# Shaping a nanobody against a ketosteroid isomerase-like protein

Target, a ketosteroid isomerase-like protein: MIGETTARGEPAERGPRGAGAGTLKELCASFVDGYRRRDPALLLGLYLDSARIVPAWNETHPVSPAEDIEDRMRLGLPMQFRVQDIFEDGARAHVRLAWSVEGTTTDGTDLEISGTASLECEKRDRRWYIASEWLRHEAPGLEG

Starting nanobody: EVQLVESGGGLVQAGGSLRLSCVASGITSRLILMAWYRQPPGNERDWVATILVSITSYADSVKGRFTVSRDNAKNTLYLQMNSLEPEDTATYYCWDMLKGIWGQGTLVTVSS

The two are predicted to dock like this:
Amino acid sequence: MIGETTARGEPAERGPRGAGAGTLKELCASFVDGYRRRDPALLLGLYLDSARIVPAWNETHPVSPAEDIEDRMRLGLPMQFRVQDIFEDGARAHVRLAWSVEGTTTDGTDLEISGTASLECEKRDRRWYIASEWLRHEAPGLEG
Amino acid sequence: EVQLVESGGGLVQAGGSLRLSCVASGITSRLILMAWYRQPPGNERDWVATILVSITSYADSVKGRFTVSRDNAKNTLYLQMNSLEPEDTATYYCWDMLKGIWGQGTLVTVSS
Repeated sequence: MIGETTARGEPAERGPRGAGAGTLKELCASFVDGYRRRDPALLLGLYLDSARIVPAWNETHPVSPAEDIEDRMRLGLPMQFRVQDIFEDGARAHVRLAWSVEGTTTDGTDLEISGTASLECEKRDRRWYIASEWLRHEAPGLEG
Repeated sequence: EVQLVESGGGLVQAGGSLRLSCVASGITSRLILMAWYRQPPGNERDWVATILVSITSYADSVKGRFTVSRDNAKNTLYLQMNSLEPEDTATYYCWDMLKGIWGQGTLVTVSS
């Protein structure tokens, strides 16, 4: 079902991006639930087609959500997110989250990796979407 | 089945640069969760850097000087080391953290 935006800029909910979320709270809940359920299609539906994930090592070389989320699903250990704060200002919002990856590798090594994330969200055509995502890893062994 | 081979080590003067490579062979997980460690002569292995998908982090002693990157098409993890110091002298190892596999190491010697 492929639609074209009209010359007058009429929104097309059936474009190549997903449906987004009806409220910002629903967007956040769906984001957390998508990781808990390991559902990349649910997650990708929350992003604008133009959205980018900004890796910590190169802010000028962002990656597409589709590529990055698929790799997160291939970790073999659950990656979980928890919302810390939501800052909403009209049609824009900033969401801060904590994330973690925990488990035991096949060789018996315990892994515990965590960090923070930020989502820049936009409301378009009465739906909320993620426009960009920024992630930061917490270095192991620095909690002293 | 997965093997990791580091290369690019050698002798370099202080202030110089080196780029280490870690090539994965066999069936791979696209190098999703990888780390660099180093072992100075006569010492324990120390963490240098980690890459989790697109997220990187660094030990304080190397921040701003070292950069980790990945090329999935070549199954290669890189460590770009700039502004090298004699304290960076070590054998450098890459580690596939999900599979628990270490490479054999590549020696970096930084002369003063």

The site combines a helical stretch of the target, bearing Asp68, Asp71, Arg72, Arg74 and Leu75, with strand and loop residues including Pro55, Trp57, Trp99 and Leu135. The binder meets it mainly through its first two complementarity-determining loops, CDR1 and CDR2. Numbering is sequential along each chain, not by an antibody scheme, and substitutions are always in the binder. All structures and outcomes here are predicted rather than measured.

## CDR2 and the target's helix

Round 1 introduces Arg30Phe and Thr56Arg, and binding is expected to decrease relative to the start. Binder Arg30 originally forms a salt bridge with target Asp71, while binder Thr56 rests against target Trp57. The variant cannot be placed reliably, so the cost could come from either position.

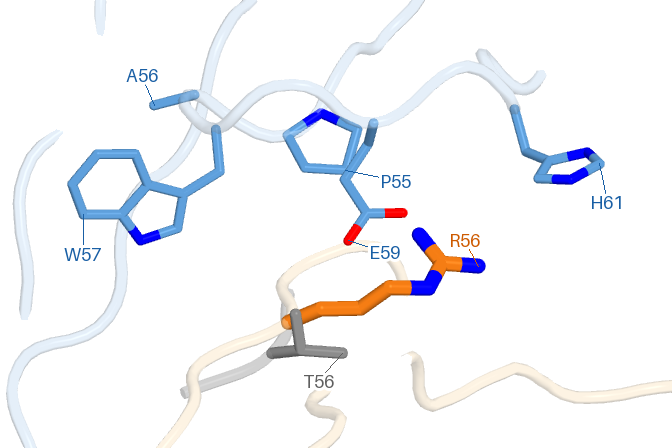
Thr56Arg near target Pro55, Ala56 and Trp57, with the old side chain gray, the new one orange and target residues blue. Dashes in these pictures mark polar contacts in a single prediction; the description keeps to bonds found in a majority of the models.

Round 2 tries Ser54Thr and Thr56Pro, and computed binding is essentially unaltered. Binder Thr54 keeps serine's hydrogen bond to target Asp68, probably because it also carries a hydroxyl, and adds contact with target Trp57. Binder Pro56 meets target Ala56 instead of Trp57, and binder Ser57 loses its hydrogen bond to target His137. Gains and losses may cancel, and the starting design stays.

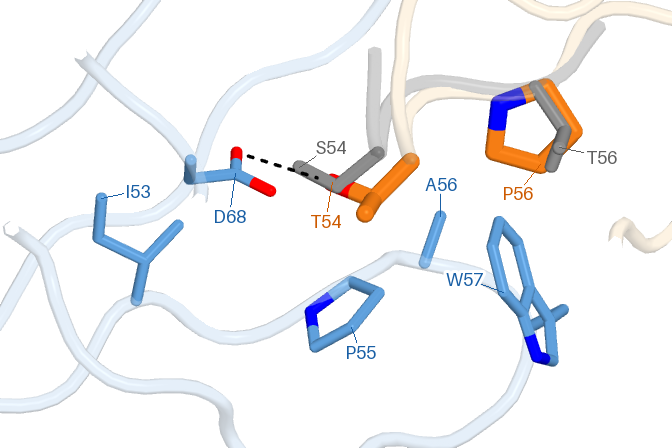
Ser54Thr and Thr56Pro beside target Pro55, Ala56, Trp57 and Asp68.

In round 3, Val53Leu and Ser54Gly produce much weaker predicted binding. Binder Val53 normally fits against target Asp68, Asp71 and Arg72. No dependable complex emerges, but leucine may crowd that spot, while glycine removes the hydroxyl and may loosen the loop.

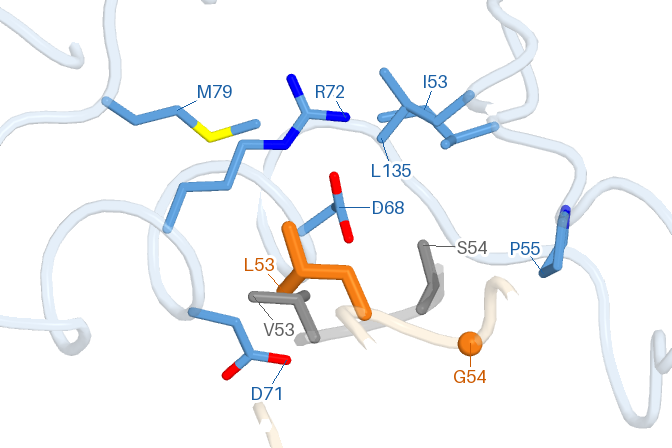
Val53Leu and Ser54Gly near target Asp68, Asp71 and Arg72.

Round 4, Val53Gln with Ser57Tyr, is a large predicted step backward. Glutamine puts a longer, polar group against the helix, and tyrosine replaces a small serine hydrogen-bonded to target His137. Either might fit poorly, though the variant's placement is too uncertain to tell.

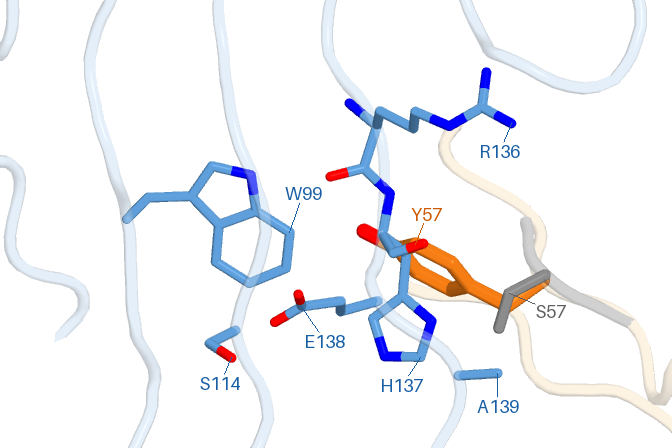
Ser57Tyr overlaid on the earlier complex, near target Ser114 and His137.

## The surface around target Trp99 and Leu75

With Ile55Met and Trp95Ser in round 5, binding is expected to increase greatly. Binder Ile55 touches target Trp99, Leu135, Arg136 and His137; methionine keeps the first two and trades the others for target Arg72 and Met79. Its flexible, unbranched chain may reach further into this largely nonpolar patch.

Binder position 95 has no consistent target contact before or after, but removing a tryptophan could reshape CDR3. The nanobody shifts, bringing its Leu33 onto target Leu75 and its Met97 onto target Thr105 and Thr109. Neither substitution can be credited alone, and both carry forward in the best design so far.

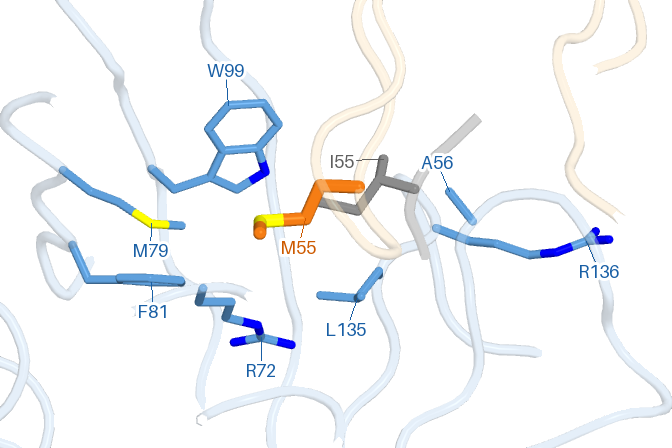
Ile55Met among target Arg72, Met79, Trp99 and Leu135.

For round 6, Leu33Asp and Leu52Glu, the calculation gives far weaker binding. The two binder leucines cover target Leu75, with Leu33 also reaching target Leu111 and Leu52 reaching target Met79. The variant finds no convincing fit, plausibly because carboxylates would shed water here without gaining charged partners.

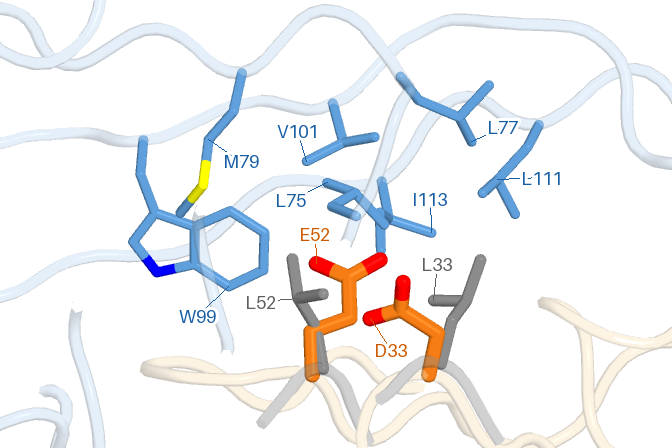
Leu33Asp and Leu52Glu overlaid on the earlier complex, near target Leu75, Met79 and Leu111.

Round 7's Ile32Tyr and Ser54Gly yield much weaker modelled binding. Binder Ile32 lies across target Asp71, Arg74 and Leu75, and binder Ser54 now bonds to both target Asp68 and, backbone to backbone, target Ala56. A bulky ring or a looser loop could upset this arrangement, but no reliable structure distinguishes them.

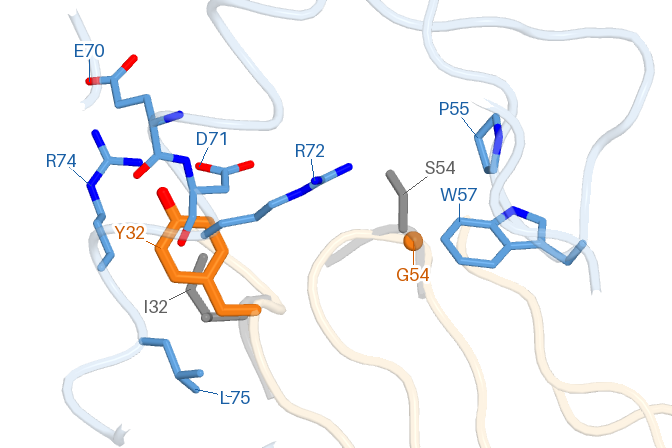
Ile32Tyr and Ser54Gly overlaid on the earlier complex, near target Pro55, Asp71 and Leu75.

Round 8 pairs Ile32Met with Val53Trp, a major predicted setback against the best design so far. Both replace compact, branched side chains lying on the target helix, and the binder's position becomes uncertain. The helix may leave little room for longer or larger groups.

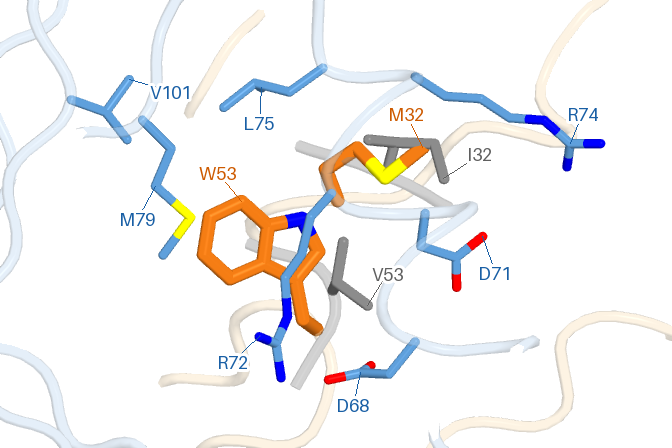
Ile32Met and Val53Trp beside target Asp71, Arg72, Arg74 and Leu75.

Once Ile51Asn and Leu98Asn are made in round 9, binding is expected to fall sharply. Binder Ile51 leans on target Trp57, while binder Leu98 touches target Leu75 and makes a backbone hydrogen bond to target Thr106. Polar asparagine probably replaces such hydrophobic packing poorly, although no trustworthy complex is available to check.

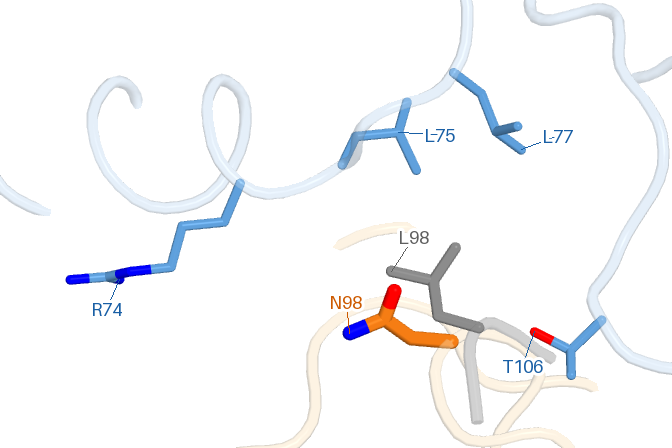
Leu98Asn overlaid on the earlier complex, near target Leu75 and Thr106.

Round 10 brings Leu33Tyr and Met55Val, and computed binding is weaker. Binder Val55 touches target Leu135 and Arg136 but misses methionine's other partners, target Arg72, Met79 and Trp99. Binder Tyr33 gains target Ile113 and His137 but leaves target Leu75, as does binder Leu52 when the nanobody shifts. The new contacts apparently do not repay the lost packing.

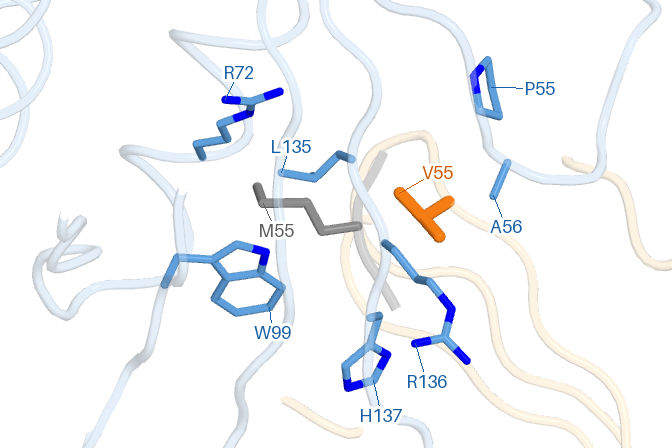
Met55Val near target Trp99, Leu135 and Arg136.

## The CDR2 turn and its neighboring loops

In round 11, Arg30Leu and Ser54Lys produce far weaker predicted binding. Leucine cannot keep binder Arg30's salt bridges to target Glu67 and Asp71. Lysine might seem a good partner for target Asp68, but may be too long for serine's place beside target Pro55. Without a credible complex, the causes stay entangled.

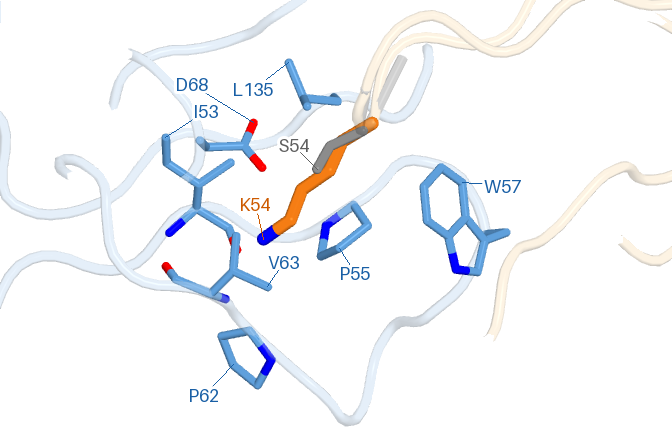
Ser54Lys overlaid on the earlier complex, near target Pro55, Trp57 and Asp68.

Round 12, Ser54Pro with Leu98Gly, is modelled as a large step backward. Proline has neither serine's hydroxyl nor a backbone amide hydrogen, so it could disrupt the bonds to target Asp68 and Ala56. Glycine removes a side chain covering target Leu75. The variant has no well-defined placement.

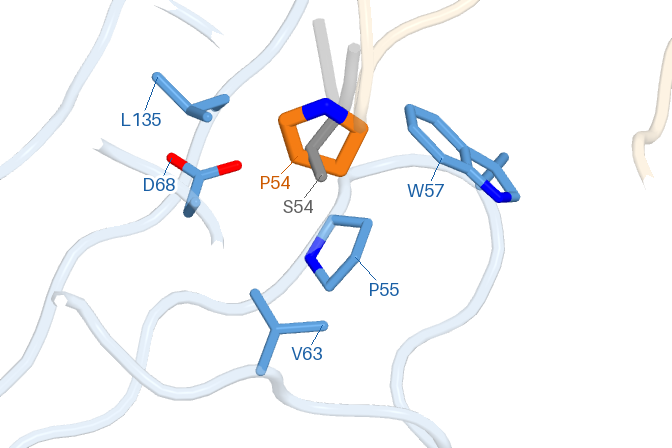
Ser54Pro beside target Pro55, Trp57 and Asp68.

With Ile51Val and Leu52Thr in round 13, binding is expected to drop steeply. Both side chains shrink, one facing target Trp57 and the other target Leu75 and Met79, and threonine adds polarity. The docking is unresolved, but this pair may need its full nonpolar reach.

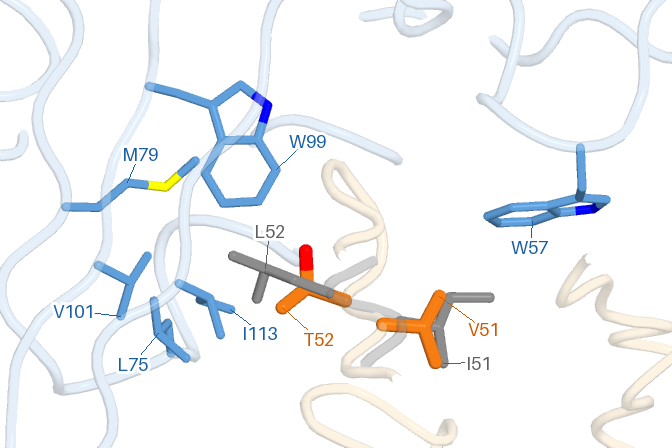
Ile51Val and Leu52Thr overlaid on the earlier complex, near target Trp57, Leu75 and Met79.

For round 14, Ile32Tyr and Gly100Lys, the prediction is much weaker binding. Binder Tyr32 gains a hydrogen bond to target Asp71 but loses target Leu75. Binder Lys100 meets target Thr105 and Asp107, where glycine only grazes target Thr106. The nanobody moves, separating its Leu33 from target Leu75 and its Arg30 from target Asp71. As in round 10, uncovering that leucine may be costly.

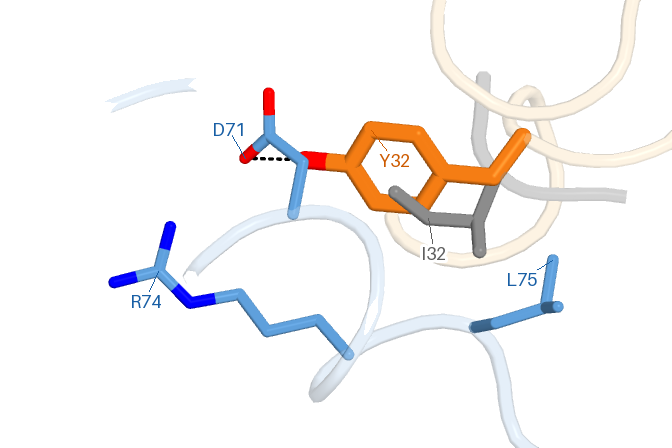
Ile32Tyr against target Asp71, Arg74 and Leu75.

Round 15's Ser54Gly and Met55Ile give far weaker computed binding. Glycine removes the hydroxyl facing target Asp68, and isoleucine may give up methionine's reach to target Met79. No clear binding arrangement results. Every variant with Ser54Gly so far fares badly, though always alongside another substitution.

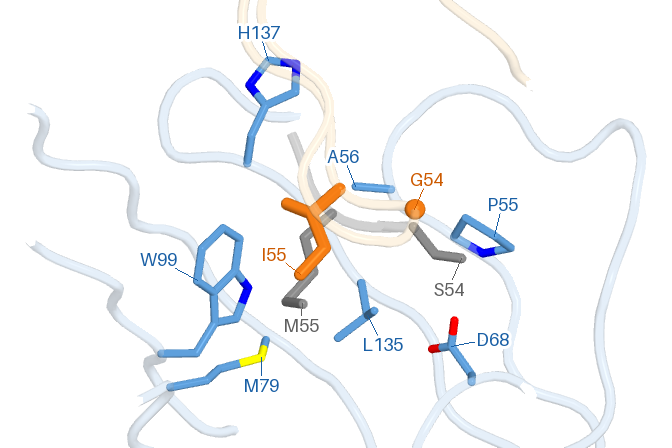
Ser54Gly and Met55Ile near target Asp68, Met79 and Trp99.

## The CDR1 edge and the strand at target Ile113

Round 16 combines Arg30Ile and Thr50Tyr, a predicted improvement over the best design so far. Binder Thr50 touches only target Ile113, whereas tyrosine spans target Leu111 and Ile113, and binder Leu33 gains target Ile113 too. Binder Ile30 has no persistent contact, losing arginine's salt bridges but also its nearness to positively charged target Arg74.

Broader packing and less repulsion may outweigh the losses, which include binder Met97's contact with target Thr105 and binder Trp102's hydrogen bond to target Asp107. Both substitutions are kept, with their separate contributions unknown.

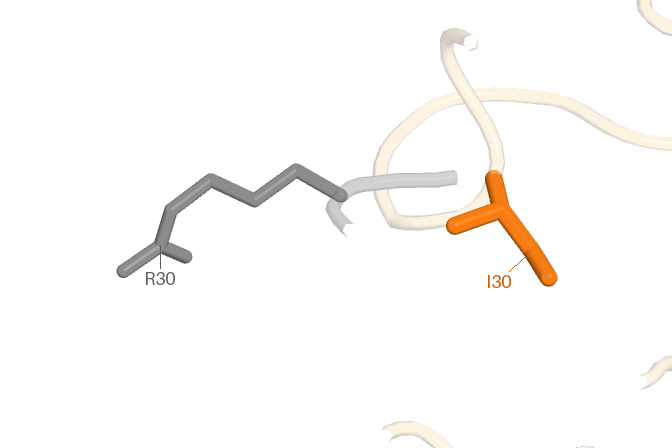
Arg30Ile, with no target residue near enough to be drawn.

## The whole interface

The best design overall carries Arg30Ile, Thr50Tyr, Ile55Met and Trp95Ser, and is predicted to bind far better than the start.

Final nanobody: EVQLVESGGGLVQAGGSLRLSCVASGITSILILMAWYRQPPGNERDWVAYILVSMTSYADSVKGRFTVSRDNAKNTLYLQMNSLEPEDTATYYCSDMLKGIWGQGTLVTVSS

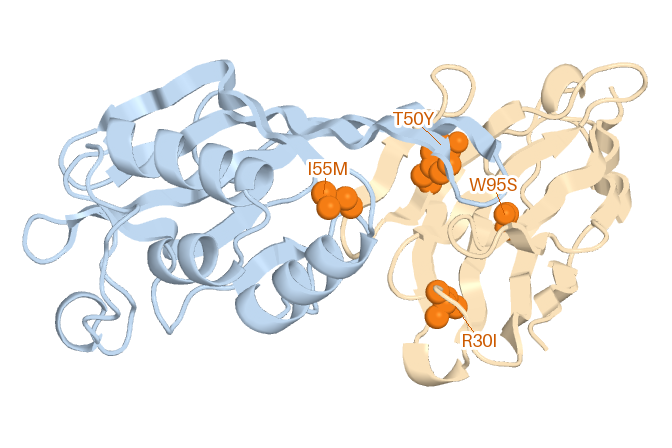
The final complex, with the target pale blue, the binder pale orange and side chains that differ from the start as orange spheres.

The predictions favor broad nonpolar coverage, though paired substitutions make each positional preference an inference. Binder Ile32, Leu33, Leu52 and Leu98 surround target Leu75 with aliphatic side chains, and binder Ile51 covers target Trp57. A long, flexible methionine at binder position 55 suits target Met79, Trp99 and Leu135, accompanied by a small serine at binder position 95. An aromatic ring at binder position 50 suits target Leu111 and Ile113.

In the binder's CDR2 turn, the models favor compact valine at 53 and a small hydroxyl-bearing residue at 54 to meet target Asp68, while the salt bridges from binder position 30 appear dispensable. They argue against charged, polar or shorter replacements in the hydrophobic cluster, extra bulk against the helix, and trading coverage of target Leu75 for contacts elsewhere.